# Changing a helical minibinder against a CBM-cenC domain-containing protein

The starting design was a 63-residue minibinder with three helices, the first two of which lay across strands and loops of its target, a CBM-cenC domain-containing protein from an unclassified Bacteroidota organism. All structures and changes in binding described here were computed, and none was measured at the bench.

Target sequence: MKRLLFFIAPAIMLYACSNSTQSPAADGNTADETSQINENQMVIETDMENVASLPSYWINHSAVVKMEAVQAKSGQHSSKLDTEKLYSLTFRETFSNINAKLPKRVVVNGWYYFAEPNEKAGMVMDINENNVSYIWKAYNFASVDPTMNQWNEFTAYFTIDKPIKPEHQIKLFASGNGKVVYLDDFKITFEY

Starting binder sequence: MSDWERDLARGNVRLSFRKLLRARRNGASEEEEKEFREAVSYALPVGVSVDDIISIVEEVLSE

A model of the two together, with the target as the first chain:
């Protein structure tokens, strides 16, 4: 029993203690790279191909695998979640590195493939202050009765209903619960 | 937070701790420790209590 506290205490202390682990993509702000940006929106997307070449705000590259038994939604690669990989390819960036303005809503569009029945996988938005979660929201993929063994499109709408700051960091990722799920073709829209 | 969001977070704590125990038996666990800490850090905001996390860890240890 007391050994369990040794395992948990460091994780809880890290969560409770803010640190200034900065992950700016000083050279990776894609707002300047896309022709889809207008004054009120910025769009960032990935088809999960060539992950080593993606801007630095795409993390957790090891979630991306070359597809074998299941054909990728696009190209040859997708994120695979299972008992060994809990989180998909993840967008992580500080708001000030994304845009001078702060978004009112974040919309994530993408595709998922359930290889087995799954009621727990979803898309997550986590906005944190000093590595402590400040806004946490999720969209359940099963909320719309998806079809097994095919690609299903999702659109997750994350309204930001508390004040945020330029130094806050946003993470966007899919999370599974040990069952096999494939994710592909993420498109993130920041609405200003 | 919904019951589904808490269940997802609990599941990830359970799975990451299972991975951590396996990795510790094999002697190299730094990445699994980080992943477990992240799973716990995501669980707390959605209302998974410290007591729930301890219970999950105890269940896995008794497997």
């Amino acid at each position: 029993m007391k050994r369990l506290l040794f395992f948990i205490a460091p994780a809880i202390m890290l969560y409770a203690c803010s640190n200034s682990t900065q992950s700016p993509a000083a050279d990776g702000n894609t707002a300047d790279e896309t022709s889809q940006i207008n004054e009120n929106q910025m769009v960032i997307e990935t088809d999960m191909e060539n992950v080593a070449s993606l801007p630095s705000y795409w993390i957790n590259h090891s979630a991306v695998v070359k597809m074998e038994a299941v054909q990728a939604k696009s190209g040859q690669h997708s994120s695979k979640l299972d008992t060994e990989k809990l989180y998909s390819l993840t967008f992580r960036e500080t708001f000030s590195n994304i845009n001078a303005k702060l978004p009112k809503r974040v919309v994530v569009n993408g595709w998922y493939y359930f290889a087995e029945p799954n009621e727990k996988a979803g898309m997550v938005m986590d906005i944190n202050e000093n590595n402590v979660s400040y806004i946490w929201k999720a969209y359940n993929f099963a909320s719309v009765d998806p079809t097994m063994n095919q690609w299903n499109e999702f659109t997750a709408y994350f309204t930001i209903d508390k004040p945020i700051k330029p130094e806050h960091q946003i993470k966007l990722f899919a999370s599974g619960n040990g069952k096999v799920v494939y994710l592909d073709d993420f498109k993130i829209t920041f609405e200003y | 937070m919904s019951d589904w969001e808490r269940d997802l977070a609990r599941g990830n704590v359970r799975l990451s701790f299972r991975k951590l125990l396996r990795a510790r038996r094999n002697g190299a666990s730094e990445e699994e420790e980080k992943e477990f800490r992240e799973a716990v850090s995501y669980a707390l905001p959605v209302g998974v209590s410290v007591d729930d996390i301890i219970s999950i860890v105890e269940e896995v240890l008794s497997e």

At the binder's N-terminal end, M1 and E5 rested on target W136, while W4 lay among target K120, G122 and A138 to N140. Helix 1 then ran past the target's S175 to N177 stretch to the loop bearing E84 and L86. From helix 2, binder Y42 reached a patch around target Y87 and F173, and V46 met W136. Each mutant was made from the running best and compared with it.

## Mutant 1: R24Y

Binder R24, in helix 1, had no steady contact with the target and was changed to tyrosine. Predicted binding stayed about the same, and the starting design remained the running best. The new side chain hydrogen-bonded to target R3, but a polar contact at the rim may gain little over one with water.

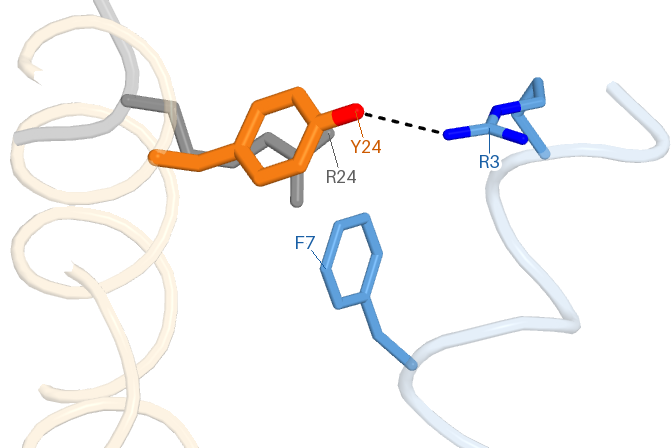
Binder change R24Y near target R3 and F7, with the old side chain in gray, the new one in orange and target residues in blue. The close-ups each come from a single predicted structure, whose polar contacts are dashed; the discussion ignores those that don't recur across predictions.

## Mutant 2: R24W

The same free arginine became tryptophan. Computed binding again hardly moved, so the change was not kept. The indole packed against L4 and F7 in the target's N-terminal helix, suggesting that position 24 could reach this surface without contributing much.

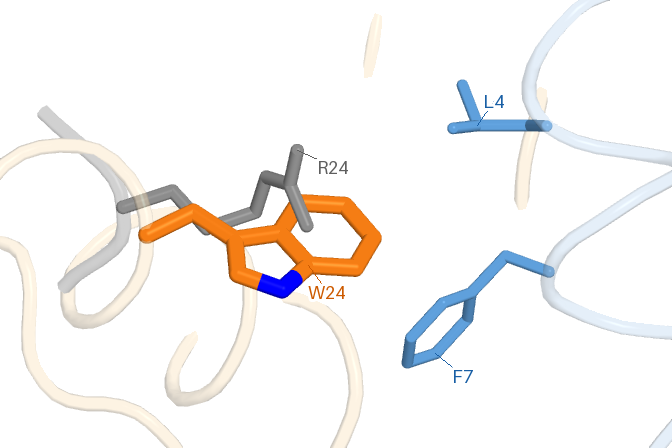
Binder change R24W with target L4 and F7.

## Mutant 3: G11E, K19Q and R22E

These changes all fell in helix 1. Binder G11 grazed target N177, K19 lay against target E84 and hydrogen-bonded to its backbone, and R22 formed a salt bridge with the same glutamate. Predicted binding was weaker, and the mutant was dropped.

The complex could not be modelled with confidence. Removing two positive charges near E84 and adding a negative one may have caused repulsion, though a glutamate in place of glycine could also have crowded N177.

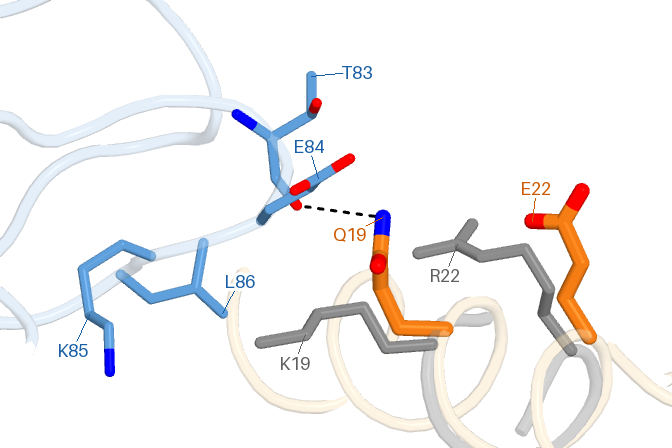
Binder changes K19Q and R22E beside target T83, E84, K85 and L86.

## Mutant 4: R22S

Binder R22, the salt-bridge partner of target E84, was shortened to serine. Predicted affinity was essentially unchanged, and the starting design stayed in place.

The serine made no lasting target contact. Elsewhere, binder F36 picked up target A11, and binder W4 lost its hydrogen bond to the target K120 backbone. The salt bridge appeared dispensable, as exposed ion pairs often are.

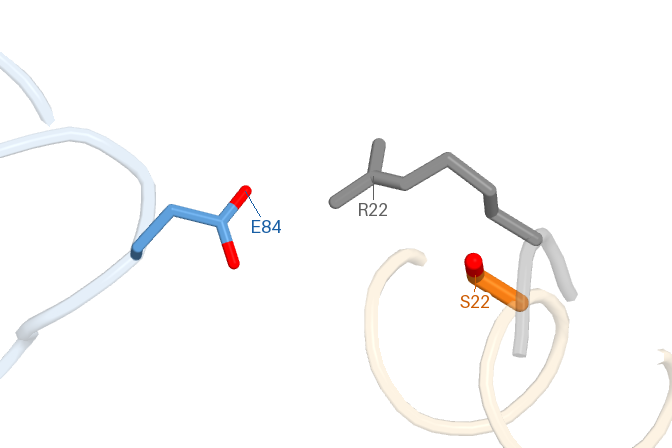
Binder change R22S opposite target E84.

## Mutant 5: E35A

In helix 2, binder E35 leaned on target L86 and was trimmed to alanine. Computed binding went down, and the change was discarded. No reliable binding arrangement emerged. The glutamate's methylenes may have helped cover the leucine, but so modest a contact did not clearly explain the loss.

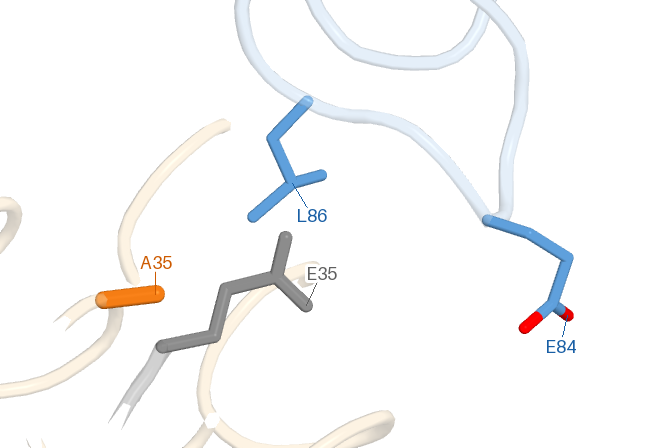
Binder change E35A with target E84 and L86.

## Mutant 6: Y42T

Binder Y42 packed against target Y87, D126 and F173 and hydrogen-bonded to target K171. With threonine in its place, predicted affinity was lower, so the tyrosine stayed. The binder's placement became uncertain, probably because a short, branched side chain could not reach across this partly aromatic patch.

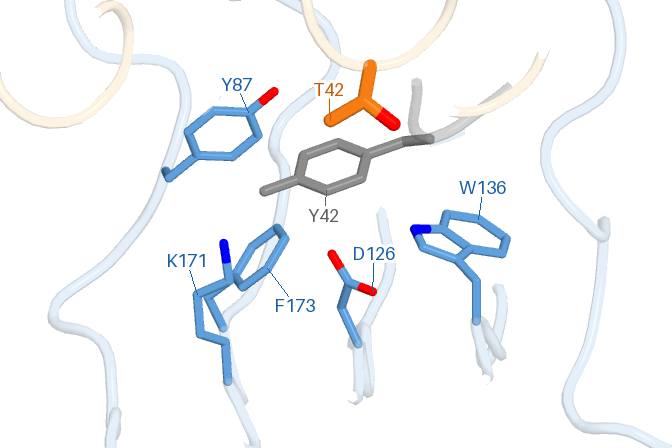
Binder change Y42T facing target Y87, D126, W136, K171 and F173.

## Mutant 7: R22V

Valine replaced binder R22, the arginine paired with target E84. Computed binding held roughly level, and the change was not adopted. Like serine, valine found no steady partner on the target, which supported the view that the salt bridge added little.

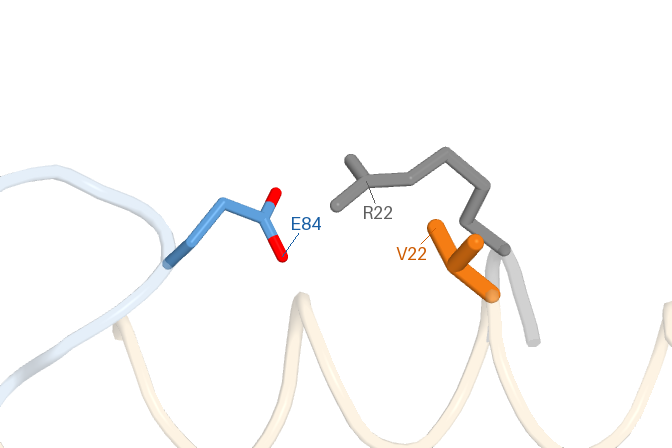
Binder change R22V opposite target E84.

## Mutant 8: V46N, I54L and E58K

Binder V46, in helix 2, sat against target W136, while I54 and E58 in helix 3 had no steady target contacts. Together the changes made predicted binding weaker, and none was kept.

The model gave no dependable placement. A polar amide against the tryptophan was a plausible cause, but the helix 3 changes could not be excluded.

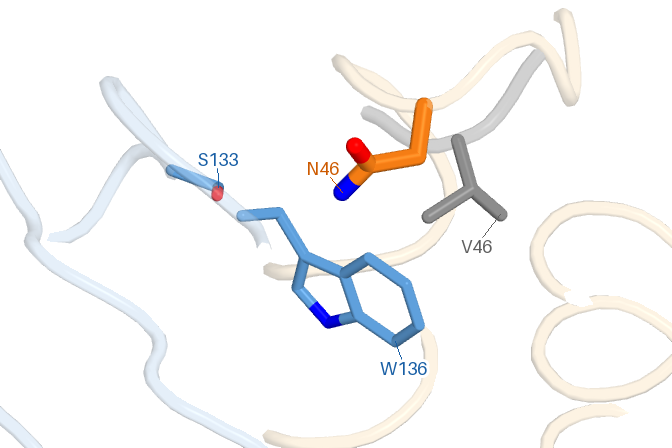
Binder change V46N beside target S133 and W136.

## Mutant 9: K19E, E38Y and E58K

Binder K19 contacted target E84, binder E38 only brushed target Y87, and binder E58 stood clear of the target. Computed binding went down with this combination, leaving the starting design as the running best.

Again the complex was poorly defined. K19E would have put like charges side by side, and E38Y added bulk near target Y87. E58K also appeared in mutant 8, but it was never tried alone, so its role remained open.

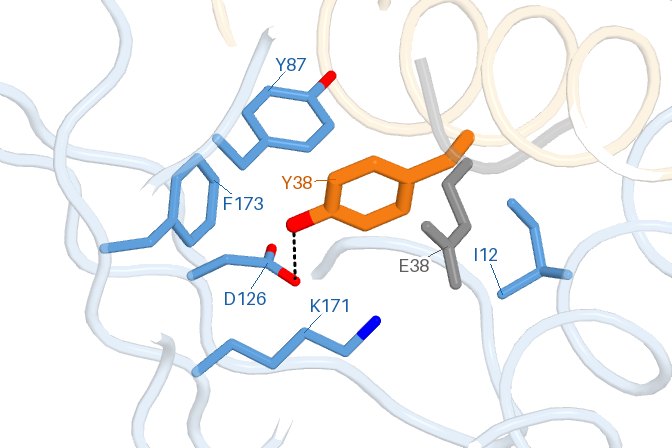
Binder change E38Y with target I12, Y87, D126, K171 and F173.

## Mutant 10: Y42M

Binder Y42, which lay on target Y87, D126 and F173 and bonded to K171, was changed to methionine. Predicted binding was much stronger, and this mutant became the running best.

Methionine gave up the hydrogen bond, kept the packing and also reached target W136. Binder L8 gained W136 as well, and binder S41 bonded to the target S133 backbone. Contacts from binder W4 to the target K120 backbone, L8 to G176 and E35 to L86 fell away. Set beside the threonine result, this suggested that the site wanted a long nonpolar side chain, and that a flexible one settled in better than a rigid ring.

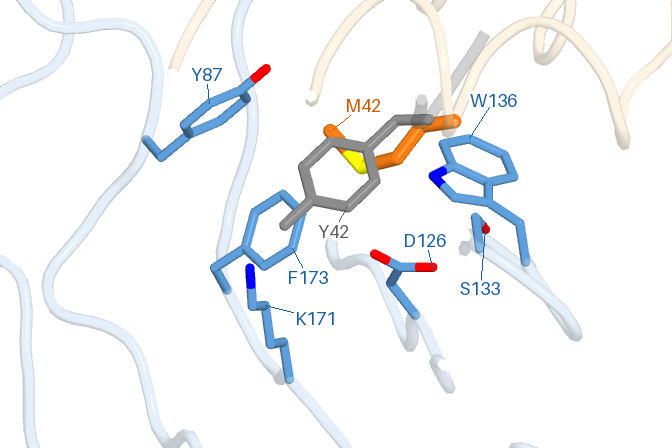
Binder change Y42M among target Y87, D126, S133, W136, K171 and F173.

## Mutant 11: L8S

Binder L8 in helix 1, now packed against target W136 and S175, was changed to serine. Predicted affinity was far lower, and the leucine was retained. The binder could no longer be placed reliably. A small polar residue probably left a gap beside the tryptophan, where leucine had excluded water.

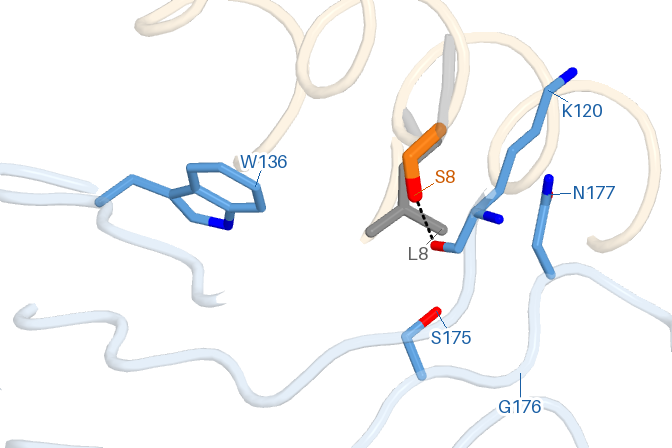
Binder change L8S with target K120, W136, S175, G176 and N177.

## Mutant 12: L8M

The same leucine, lying on target W136 and S175, became methionine. Computed binding was about level, so the Y42M design remained the running best.

M8 kept both partners, spread onto target A121, G122, V124 and A138, and made a backbone hydrogen bond to N177. Binder N12, L15 and E35 gained contacts with target N177, G178 and L86, respectively, while binder M42 lost target Y87. Either sizeable hydrophobic residue seemed sufficient at position 8, and the wider footprint brought no evident advantage.

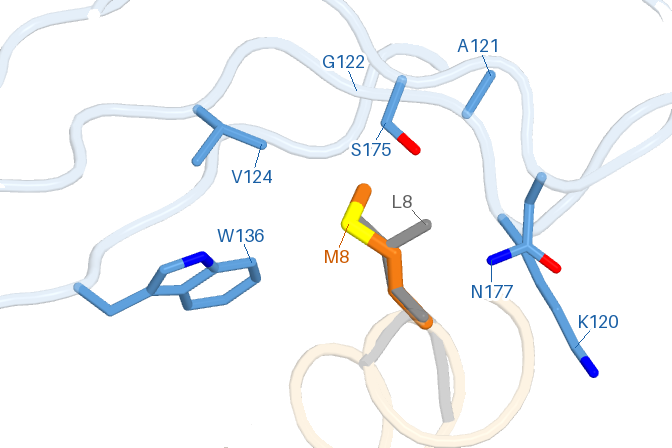
Binder change L8M among target K120, A121, G122, V124, W136, S175 and N177.

## Mutant 13: E5D, A9L and P45K

In helix 1, binder E5 touched target W136 and hydrogen-bonded to the A138 backbone, while A9 had no steady partner. In helix 2, binder P45 rested on target S133. Computed binding went up, and all three changes joined Y42M in the running best.

D5 kept W136 but lost the hydrogen bond, and L9 added packing on that tryptophan. K45 lay along target S133 and Y134 and bonded to the Y134 backbone, despite nearing the like charge of target K162. Binder L8 traded target S175 for G176, binder N12 and L21 gained target L86 and F7, respectively, and binder W4 left target Y139. Better burial of W136 or the new backbone bond could have explained the gain, but no change was tested alone.

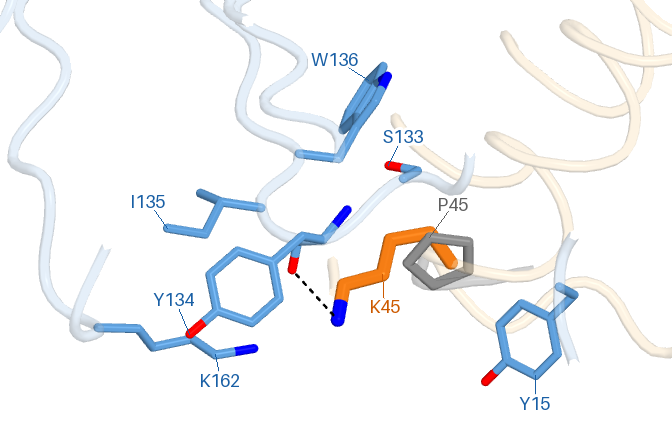
Binder change P45K with target Y15, S133, Y134, I135, W136 and K162.

## Mutant 14: E35V, R37H and I53Y

In the running best, binder E35 touched target Y87, while binder R37 and I53 met A11 and I8 of the target's N-terminal helix. Predicted binding was much weaker after these changes, and they were set aside.

No trustworthy complex was obtained. Valine is a poor helix former, histidine has less reach than arginine, and tyrosine might have crowded target I8. The loss echoed E35A, but could not be pinned on position 35.

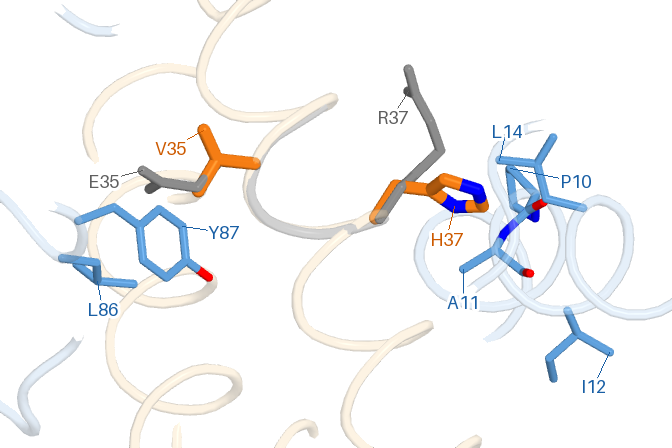
Binder changes R37H and E35V, laid onto the earlier design's pose, with target P10, A11, I12, L14, L86 and Y87.

## Mutant 15: N12L

Binder N12 in helix 1 packed against target L86 and hydrogen-bonded to target S175. With leucine there, predicted affinity was higher, and the mutant became the running best.

L12 packed on target Y87 instead. Binder M1 gained target W136 and binder K19 gained target L86, while binder W4 drew away from target G122 and A138. Nonpolar contact with the tyrosine ring was probably worth more than the amide's hydrogen bond.

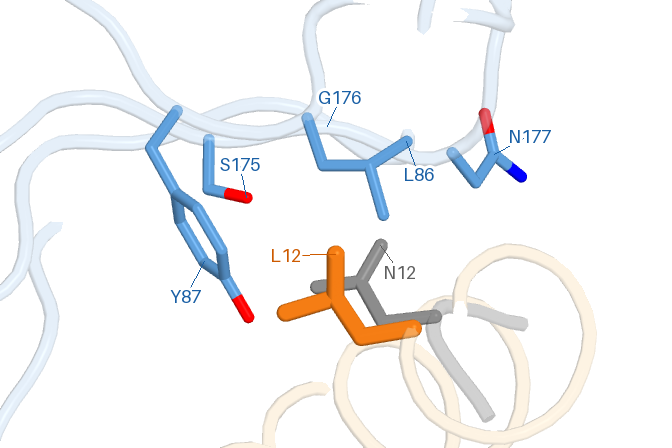
Binder change N12L with target L86, Y87, S175, G176 and N177.

## What the predictions favored

The best design overall was mutant 15, carrying E5D, A9L, N12L, Y42M and P45K. Its interface was modelled with confidence, and its predicted binding was much stronger than that of the starting design.

Final binder sequence: MSDWDRDLLRGLVRLSFRKLLRARRNGASEEEEKEFREAVSMALKVGVSVDDIISIVEEVLSE

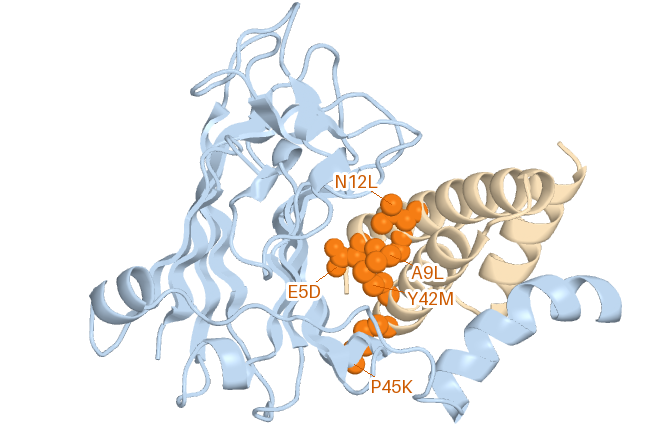
The whole final complex, with the target in pale blue, the binder in pale orange and side chains that differ from the start as orange spheres.

The predictions favored nonpolar cover over target W136 and the Y87 and F173 patch. The clearest preferences were methionine at binder position 42, leucine or methionine at 8, and leucine at 12. Binder L9 and V46 also covered W136, and K45 bonded to the target Y134 backbone, although these positions were only changed in combinations. Binder W4, near target K120 and N140, was never varied, and the packing of helix 3 on the target's N-terminal helix was never tested in isolation.

The changes to avoid were small polar residues at binder positions 8 and 42 and alanine at 35, with less certain warnings against a polar residue at 46 and acidic residues facing target E84. Position 24 tolerated aromatic rings, and 22 tolerated serine or valine. In these models, the target favored well-fitted hydrophobic side chains at the center of the interface, even at the cost of a hydrogen bond.